Q: What is the target?

A: Coproporphyrinogen III oxidase from Lentisphaera, possibly just one domain. The binder is a nanobody.

Target sequence: MKLFYTLISLLSVQLISAEDAKPSFSEFILGKWEFDIPNAIKEQEKGLKKELPEKLKDQVRAQLEGATVIIKKDEIEVLLIASEKKLKYTVKEVGPNYIKTSITYPLGGVESRTFIYENNLLYIREGNKNYMILKKPTKQ

Q: The starting nanobody is: QVQLQESGGGLVQAGGSLRLSCAASGSIDVLSVLTWYRQAPGKQREWVATMLSEDFIVYASSVEGRFTLSRDNAKNTVYLQMNSLKPEDTAVYYCNLRFLIFRYWGQGTQVTVSS

Co-folded model of the target and the binder:
């Protein structure tokens, strides 16, 4: 009885310590991401209060399908079929499912962005405007 | 990298016309959204028109029917044709190119419409 209680107490302390060691959200988002194209189209239509023409939807699919977004510690890289683009970012605040950042543009502009993870999607947004909507890569 | 340069501004009498140009130094991605804004002294920047594609253009109600966006892909240039100009169209006009999270601004061109 006493030995069993001692083992339970040690396990309880270890479980609490393991839970406290979860990686931060800024570490969780590192790595490869893909575009959630259906939600990207819906977001643009919501902002316009108008359905996009099917031809334009096809162009969105053609360019973003198969594209890769790589989130690094201080940089976002977007790999398209025919081009590569990079942006620097600085983490300003870390929450449980978000970070607030400064995004540096190549010509010296700096703007604020929130990366937020909800419903298995990663949003990069400012206020109500979603600039990128990302999902974890689909397995081959 | 993309750099934007506006041109074609100037002084014109009310009822006149101007054509603004927004020239890009590099290729414009097919998903790029090109927007014209304007800002009069002491006022907030105002949205004027947005080109989502050559076939999908949206205008602010204050300019619809008077302003026309068009594009020359060979020159990587977008044009804003401004007709029937009014004194309230007086502003610095900026072009903005946005592709996903990436943003580019031009330096602006002054348009002055005298009564």
């Amino acid at each position: 009885m006493k030995l069993f209680y001692t083992l339970i107490s040690l396990l309880s302390v270890q479980l609490i310590s393991a839970e406290d060691a979860k990686p931060s959200f800024s570490e969780f988002i590192l790595g490869k991401w893909e575009f959630d194209i259906p939600n990207a189209i819906k977001e643009q239509e919501k902002g316009l209060k108008k359905e996009l023409p099917e031809k334009l939807k096809d162009q969105v699919r053609a360019q973003l399908e198969g594209a890769t977004v790589i989130i690094k510690k201080d940089e976002i890289e977007v790999l398209l079929i025919a081009s590569e683009k990079k942006l620097k970012y600085t983490v300003k605040e870390v929450g449980p499912n978000y970070i607030k950042t400064s995004i540096t543009y190549p010509l010296g502009g700096v703007e604020s962005r929130t990366f937020i993870y909800e419903n298995n999607l990663l949003y990069i947004r400012e206020g109500n405007k979603n600039y990128m909507i990302l999902k974890k890569p689909t397995k081959q | 990298q993309v750099q934007l340069q506006e041109s074609g501004g100037g002084l014109v009498q009310a009822g006149g016309s101007l054509r603004l140009s927004c020239a890009a130094s590099g290729s414009i991605d097919v998903l790029s959204v090109l927007t014209w804004y304007r800002q009069a002294p002491g006022k907030q920047r105002e949205w004027v028109a947005t080109m989502l594609s050559e076939d999908f253009i949206v205008y602010a109600s204050s300019v619809e029917g008077r302003f026309t966006l068009s594009r020359d892909n060979a020159k990587n240039t977008v044009y804003l044709q401004m007709n029937s100009l009014k004194p309230e169209d007086t502003a610095v006009y900026y072009c903005n190119l946005r592709f996903l999270i990436f943003r580019y601004w031009g330096q602006g061109t002054q348009v002055t419409v005298s009564s």

Where does it sit?

A: CDR1 and CDR2 meet helices, while CDR3 lies against strands bearing hydrophobic and charged side chains. All structures and binding effects here are computed, not measured. Numbering is sequential along each chain; substituted residues are the nanobody's, and their partners are the target's.

Q: What does Tyr104→Gln do in CDR3, where tyrosine grazes Lys85?

A: It is predicted to be beneficial and becomes the parent. Glutamine lies against Leu107, and the nanobody's Arg98 gains a salt bridge to Glu111, which may help.

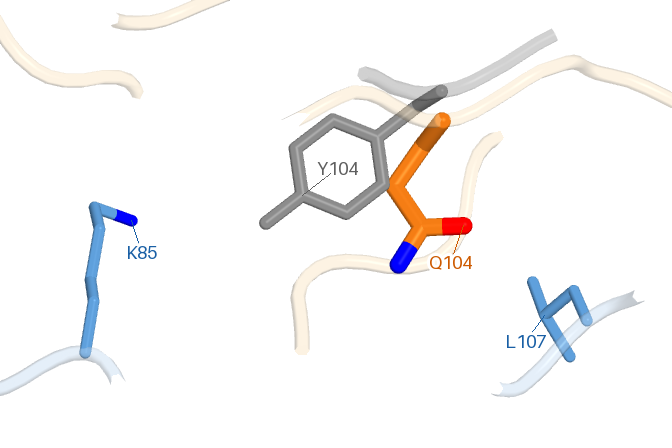
Tyr104→Gln near Lys85 and Leu107, with the old side chain gray, the new orange and target residues blue. The close-ups each come from a single predicted structure, whose polar contacts are dashed; the discussion ignores those that don't recur across predictions.

Q: And Ile101→Leu + Phe102→Tyr? Ile101 contacts Leu87, Ile103, Ile124 and Met132; Phe102 covers Val78 and Lys85 through Leu87.

A: The pair is predicted to be neutral, so the parent stays. Leucine reaches more partners while tyrosine makes little contact, perhaps offsetting each other.

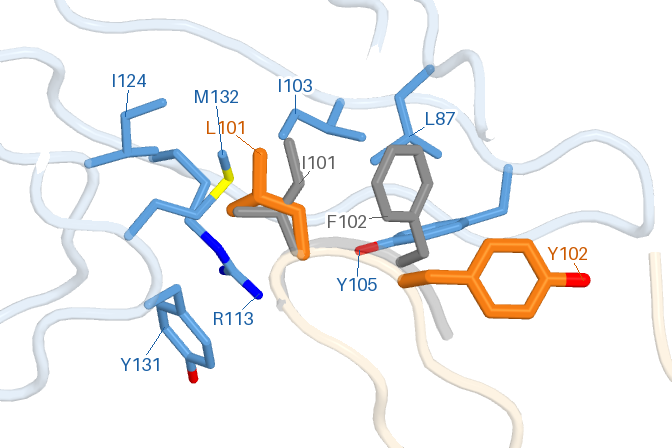
Ile101→Leu + Phe102→Tyr near Leu87, Tyr105 and Ile124.

Q: CDR1's Leu31 rests on Gln59, Val60, Gln63 and Leu64, and Arg103 meets Tyr105 and Glu111. What about Leu31→Asp + Arg103→Asn?

A: This is a poorer predicted binder. Aspartate keeps only Gln63, and asparagine cannot form the Glu111 salt bridge. Either loss could matter.

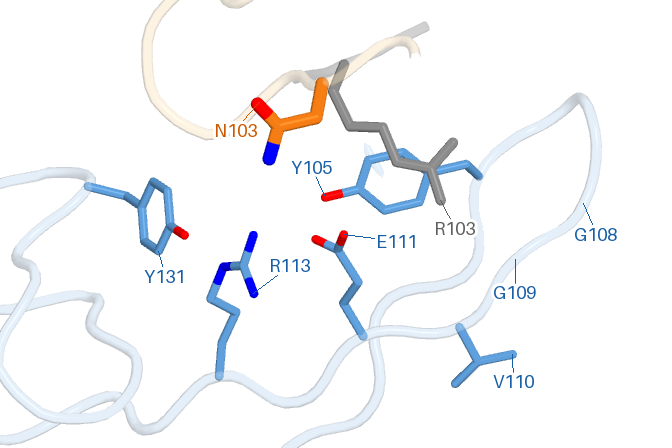
Arg103→Asn near Tyr105 and Glu111.

Q: Phe56→Leu + Arg103→Lys alters that same arginine, plus a CDR2 ring touching Leu48, Lys50 and Pro53. The result?

A: The calculation favors it, making it the parent. Leucine retains only Leu48, while lysine keeps the salt bridge and adds Tyr131. Lysine may fit better, though neither substitution is isolated.

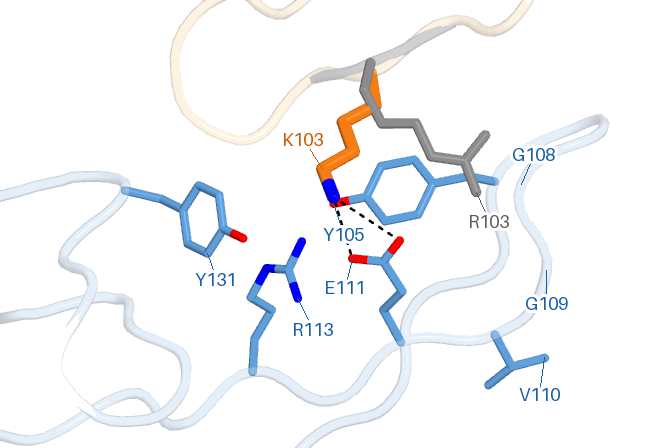
Arg103→Lys near Tyr105, Glu111 and Tyr131.

Q: How does Leu52→Phe + Phe102→Trp fare? CDR2's Leu52 touches Leu48, and Phe102 still covers Val78 and its neighbors.

A: It is expected to be a weaker binder. Both rings keep their partners, and tryptophan hydrogen-bonds to the Lys86 backbone. The nanobody's Ile101 loses contacts, possibly displaced by the added bulk.

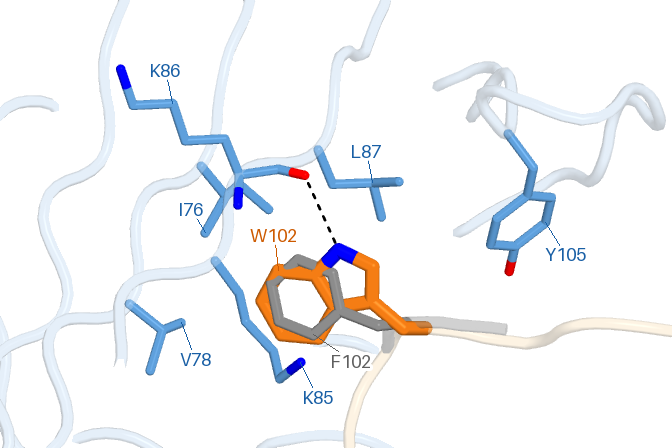
Phe102→Trp near Val78, Lys86 and Leu87.

Q: And Phe102→Trp alone, on that patch?

A: It is predicted to be strongly deleterious. Tryptophan touches the same residues, so the contacts leave this unexplained.

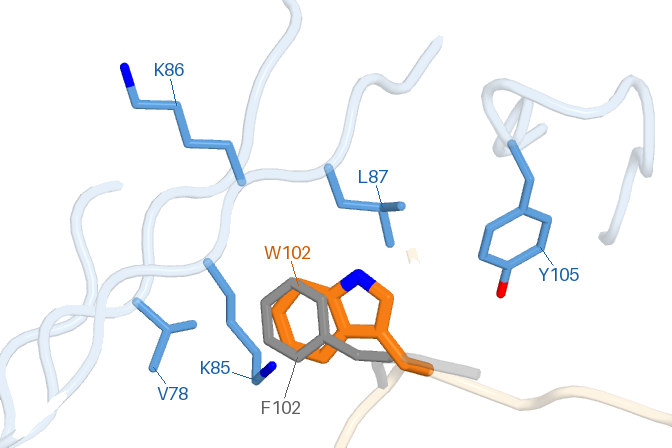
Phe102→Trp near Val78, Lys85 and Leu87.

Q: Leu52→Phe alone, against Leu48?

A: The predicted effect is neutral, and the parent stands. Leu48 remains the partner and apparently accepts either hydrophobic side chain.

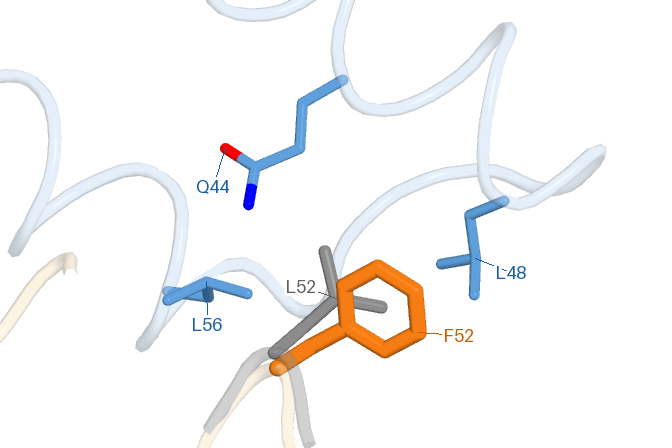
Leu52→Phe near Gln44 and Leu48.

Q: What about Asp29→Glu + Leu56→Phe? CDR1's Asp29 pairs with Lys85, and the nanobody's Leu56 touches Leu48.

A: By the model, this variant is less likely to bind. Glutamate keeps the salt bridge and adds hydrogen bonds; phenylalanine meets Lys50 and Pro53 instead of Leu48. CDR3 loses contacts with Tyr105, which may outweigh the gains.

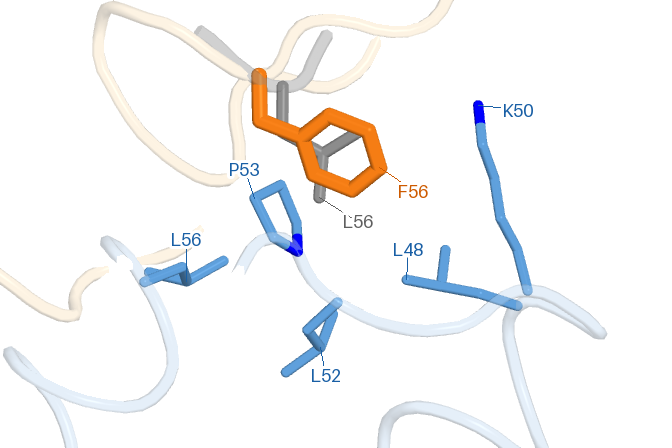
Leu56→Phe near Leu48, Lys50 and Pro53.

Q: CDR3's Arg98 touches Tyr131 and sits near the like-charged Lys129. What does Arg98→Leu do?

A: It is predicted to be neutral and is not kept. Leucine retains Tyr131 without the repulsion, but the nanobody's Asp55 loses its salt bridge to Lys55, perhaps canceling any benefit.

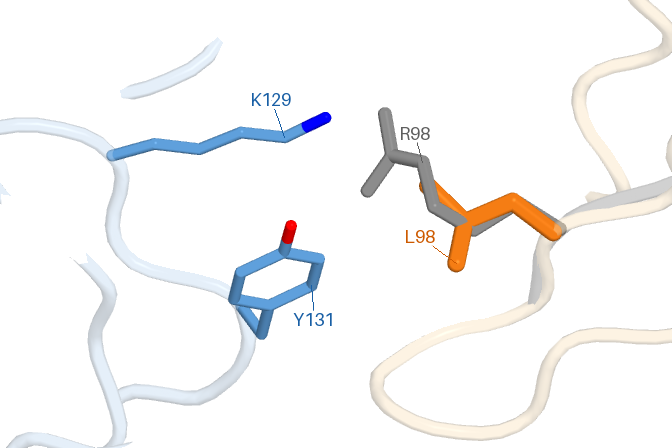
Arg98→Leu near Lys129 and Tyr131.

Q: And Leu52→Phe + Leu56→Phe + Arg98→Glu + Phe102→Trp? Both leucines touch Leu48, the arginine faces Lys129, and Phe102 covers Val78.

A: This is a better predicted binder and the new parent. Glu98 turns repulsion into a salt bridge, Phe56 spreads from Leu48 across Lys50, Pro53 and the target's Leu52 and Leu56, and the other rings keep their partners. Charge reversal plausibly helps but is not isolated. Since tryptophan alone is strongly disfavored, context appears to matter.

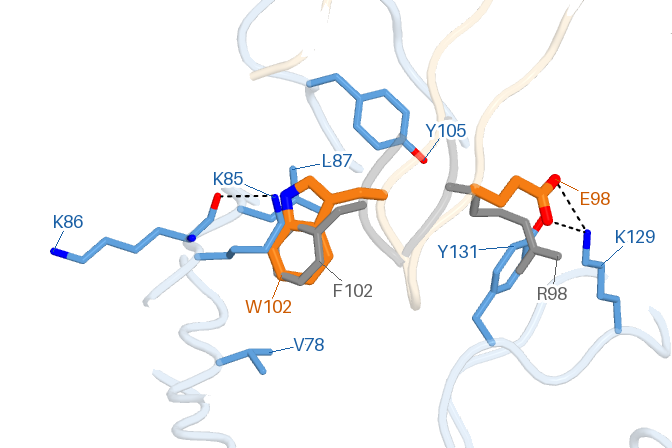
Phe102→Trp + Arg98→Glu near Val78, Leu87 and Lys129.

Q: What of Leu100→Ile, where CDR3 meets Phe35 and Met132?

A: The calculation disfavors it. Both partners remain, so the contacts say little; branching nearer the backbone may fit less well.

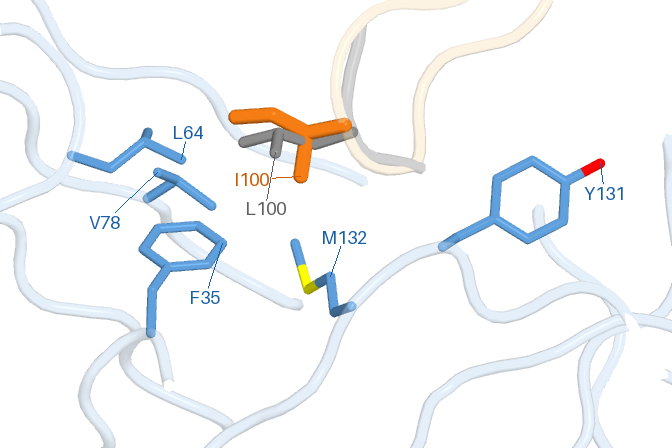
Leu100→Ile near Phe35 and Met132.

Q: Consider Val30→Ile + Leu31→Lys + Phe52→Leu + Ile101→Val. Val30 touches Gln63, Leu31 the helix around Val60, Phe52 Leu48, and Ile101 the cluster around Ile124.

A: The variant is expected to be a much weaker binder, and the model cannot place it reliably. Charge at 31 or a shorter side chain at 101 could spoil hydrophobic packing, but blame cannot be assigned.

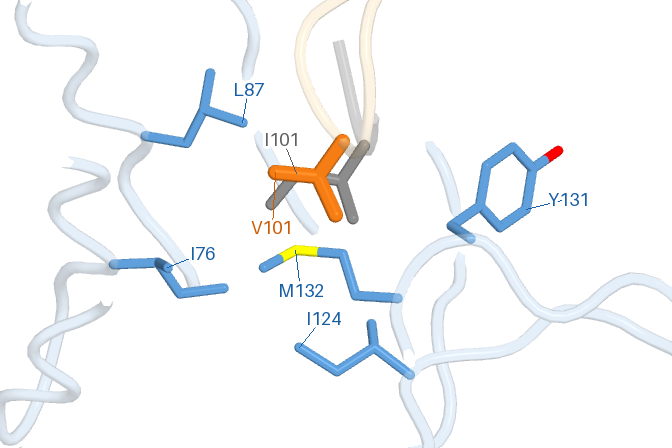
Ile101→Val near Ile76, Leu87 and Ile124.

Q: And Val30→Ile + Val58→Lys + Lys103→Arg + Gln104→Tyr? Val30 touches Gln63, CDR2's Val58 grazes Lys50, Lys103 pairs with Glu111 and Glu126, and Gln104 brushes Leu107.

A: It is far less likely to bind, by the model, with no trustworthy bound arrangement. Lys58 might repel Lys50, and two substitutions reverse earlier adopted ones, but the cause is uncertain.

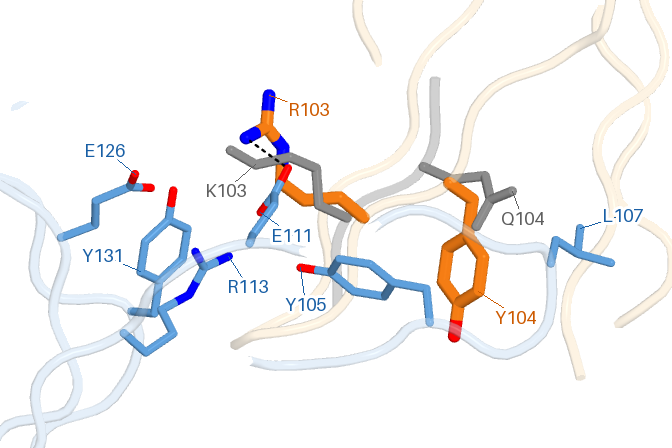
Lys103→Arg + Gln104→Tyr near Leu107, Glu111 and Glu126.

Q: What about Asp29→Glu + Val58→Ile, at the Lys85 salt bridge and the light Lys50 contact?

A: The pair is predicted to be beneficial and becomes the parent. Glutamate loses the bridge, only skimming Leu80, Ser83 and Lys85, while isoleucine brushes Leu48. These contacts do not explain the gain.

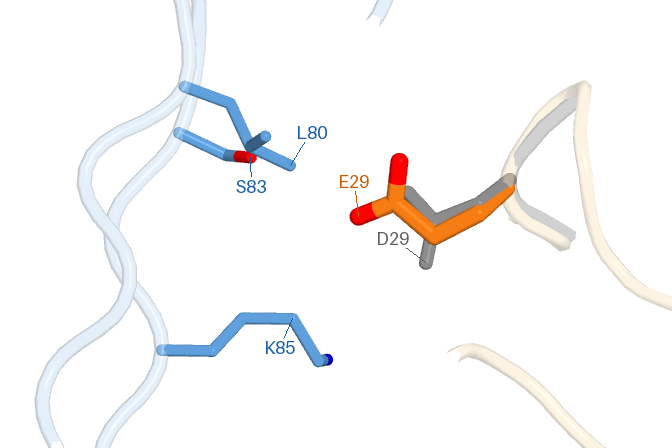
Asp29→Glu near Leu80, Ser83 and Lys85.

Q: And Leu31→Asn + Leu100→Val, replacing the leucines against Val60 and Phe35?

A: This is a far poorer predicted binder. Asparagine hydrogen-bonds to Gln63 and the Gln59 backbone but loses Leu64; valine keeps Phe35 and Met132 with less bulk. The polar bonds probably cannot replace hydrophobic packing.

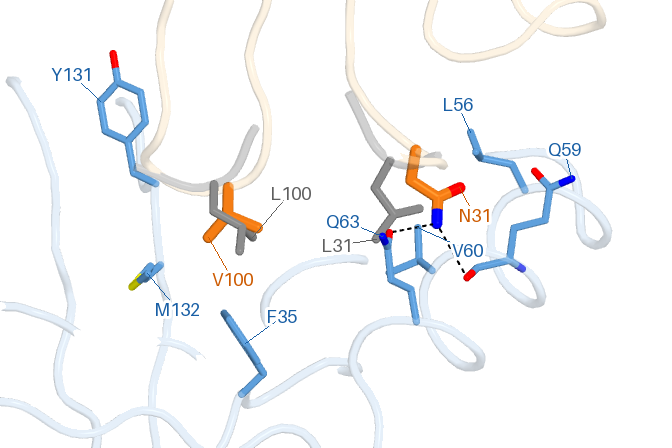
Leu31→Asn + Leu100→Val near Phe35, Gln59, Gln63 and Met132.

Q: Which design is best overall?

A: The last parent, expected to be a much stronger binder than the start, with a confidently modeled interface. It carries Asp29→Glu + Leu52→Phe + Val58→Ile + Arg98→Glu + Phe102→Trp + Arg103→Lys + Tyr104→Gln, with Phe56 restored.

Final sequence: QVQLQESGGGLVQAGGSLRLSCAASGSIEVLSVLTWYRQAPGKQREWVATMFSEDFIIYASSVEGRFTLSRDNAKNTVYLQMNSLKPEDTAVYYCNLEFLIWKQWGQGTQVTVSS

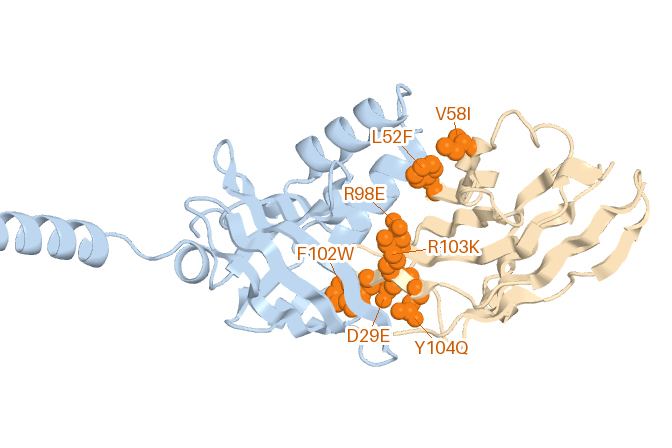
The final complex, with the target pale blue, the nanobody pale orange and side chains differing from the start as orange spheres.

Q: What does this target want from a binder?

A: The predictions favor a hydrophobic CDR3 on the strands: Phe99 against Leu80, Leu100 against Phe35 and Met132, Ile101 against Ile124 with its backbone hydrogen-bonded, and an aromatic residue at 102 over Val78. On the helical side they favor Leu31 against Val60 and Leu64, and hydrophobic residues at 52 and 56 against Leu48. Complementary charges surround this core: Asp55 with Lys55, Glu98 with Lys129, and Lys103 with Glu111. Gln104 is preferred to tyrosine.

They argue against isoleucine at 100 and against introducing tryptophan at 102 alone. Variants with a polar or charged residue at 31, valine at 100 or 101, or a neutral residue at 103 are also disfavored, although each carries other substitutions.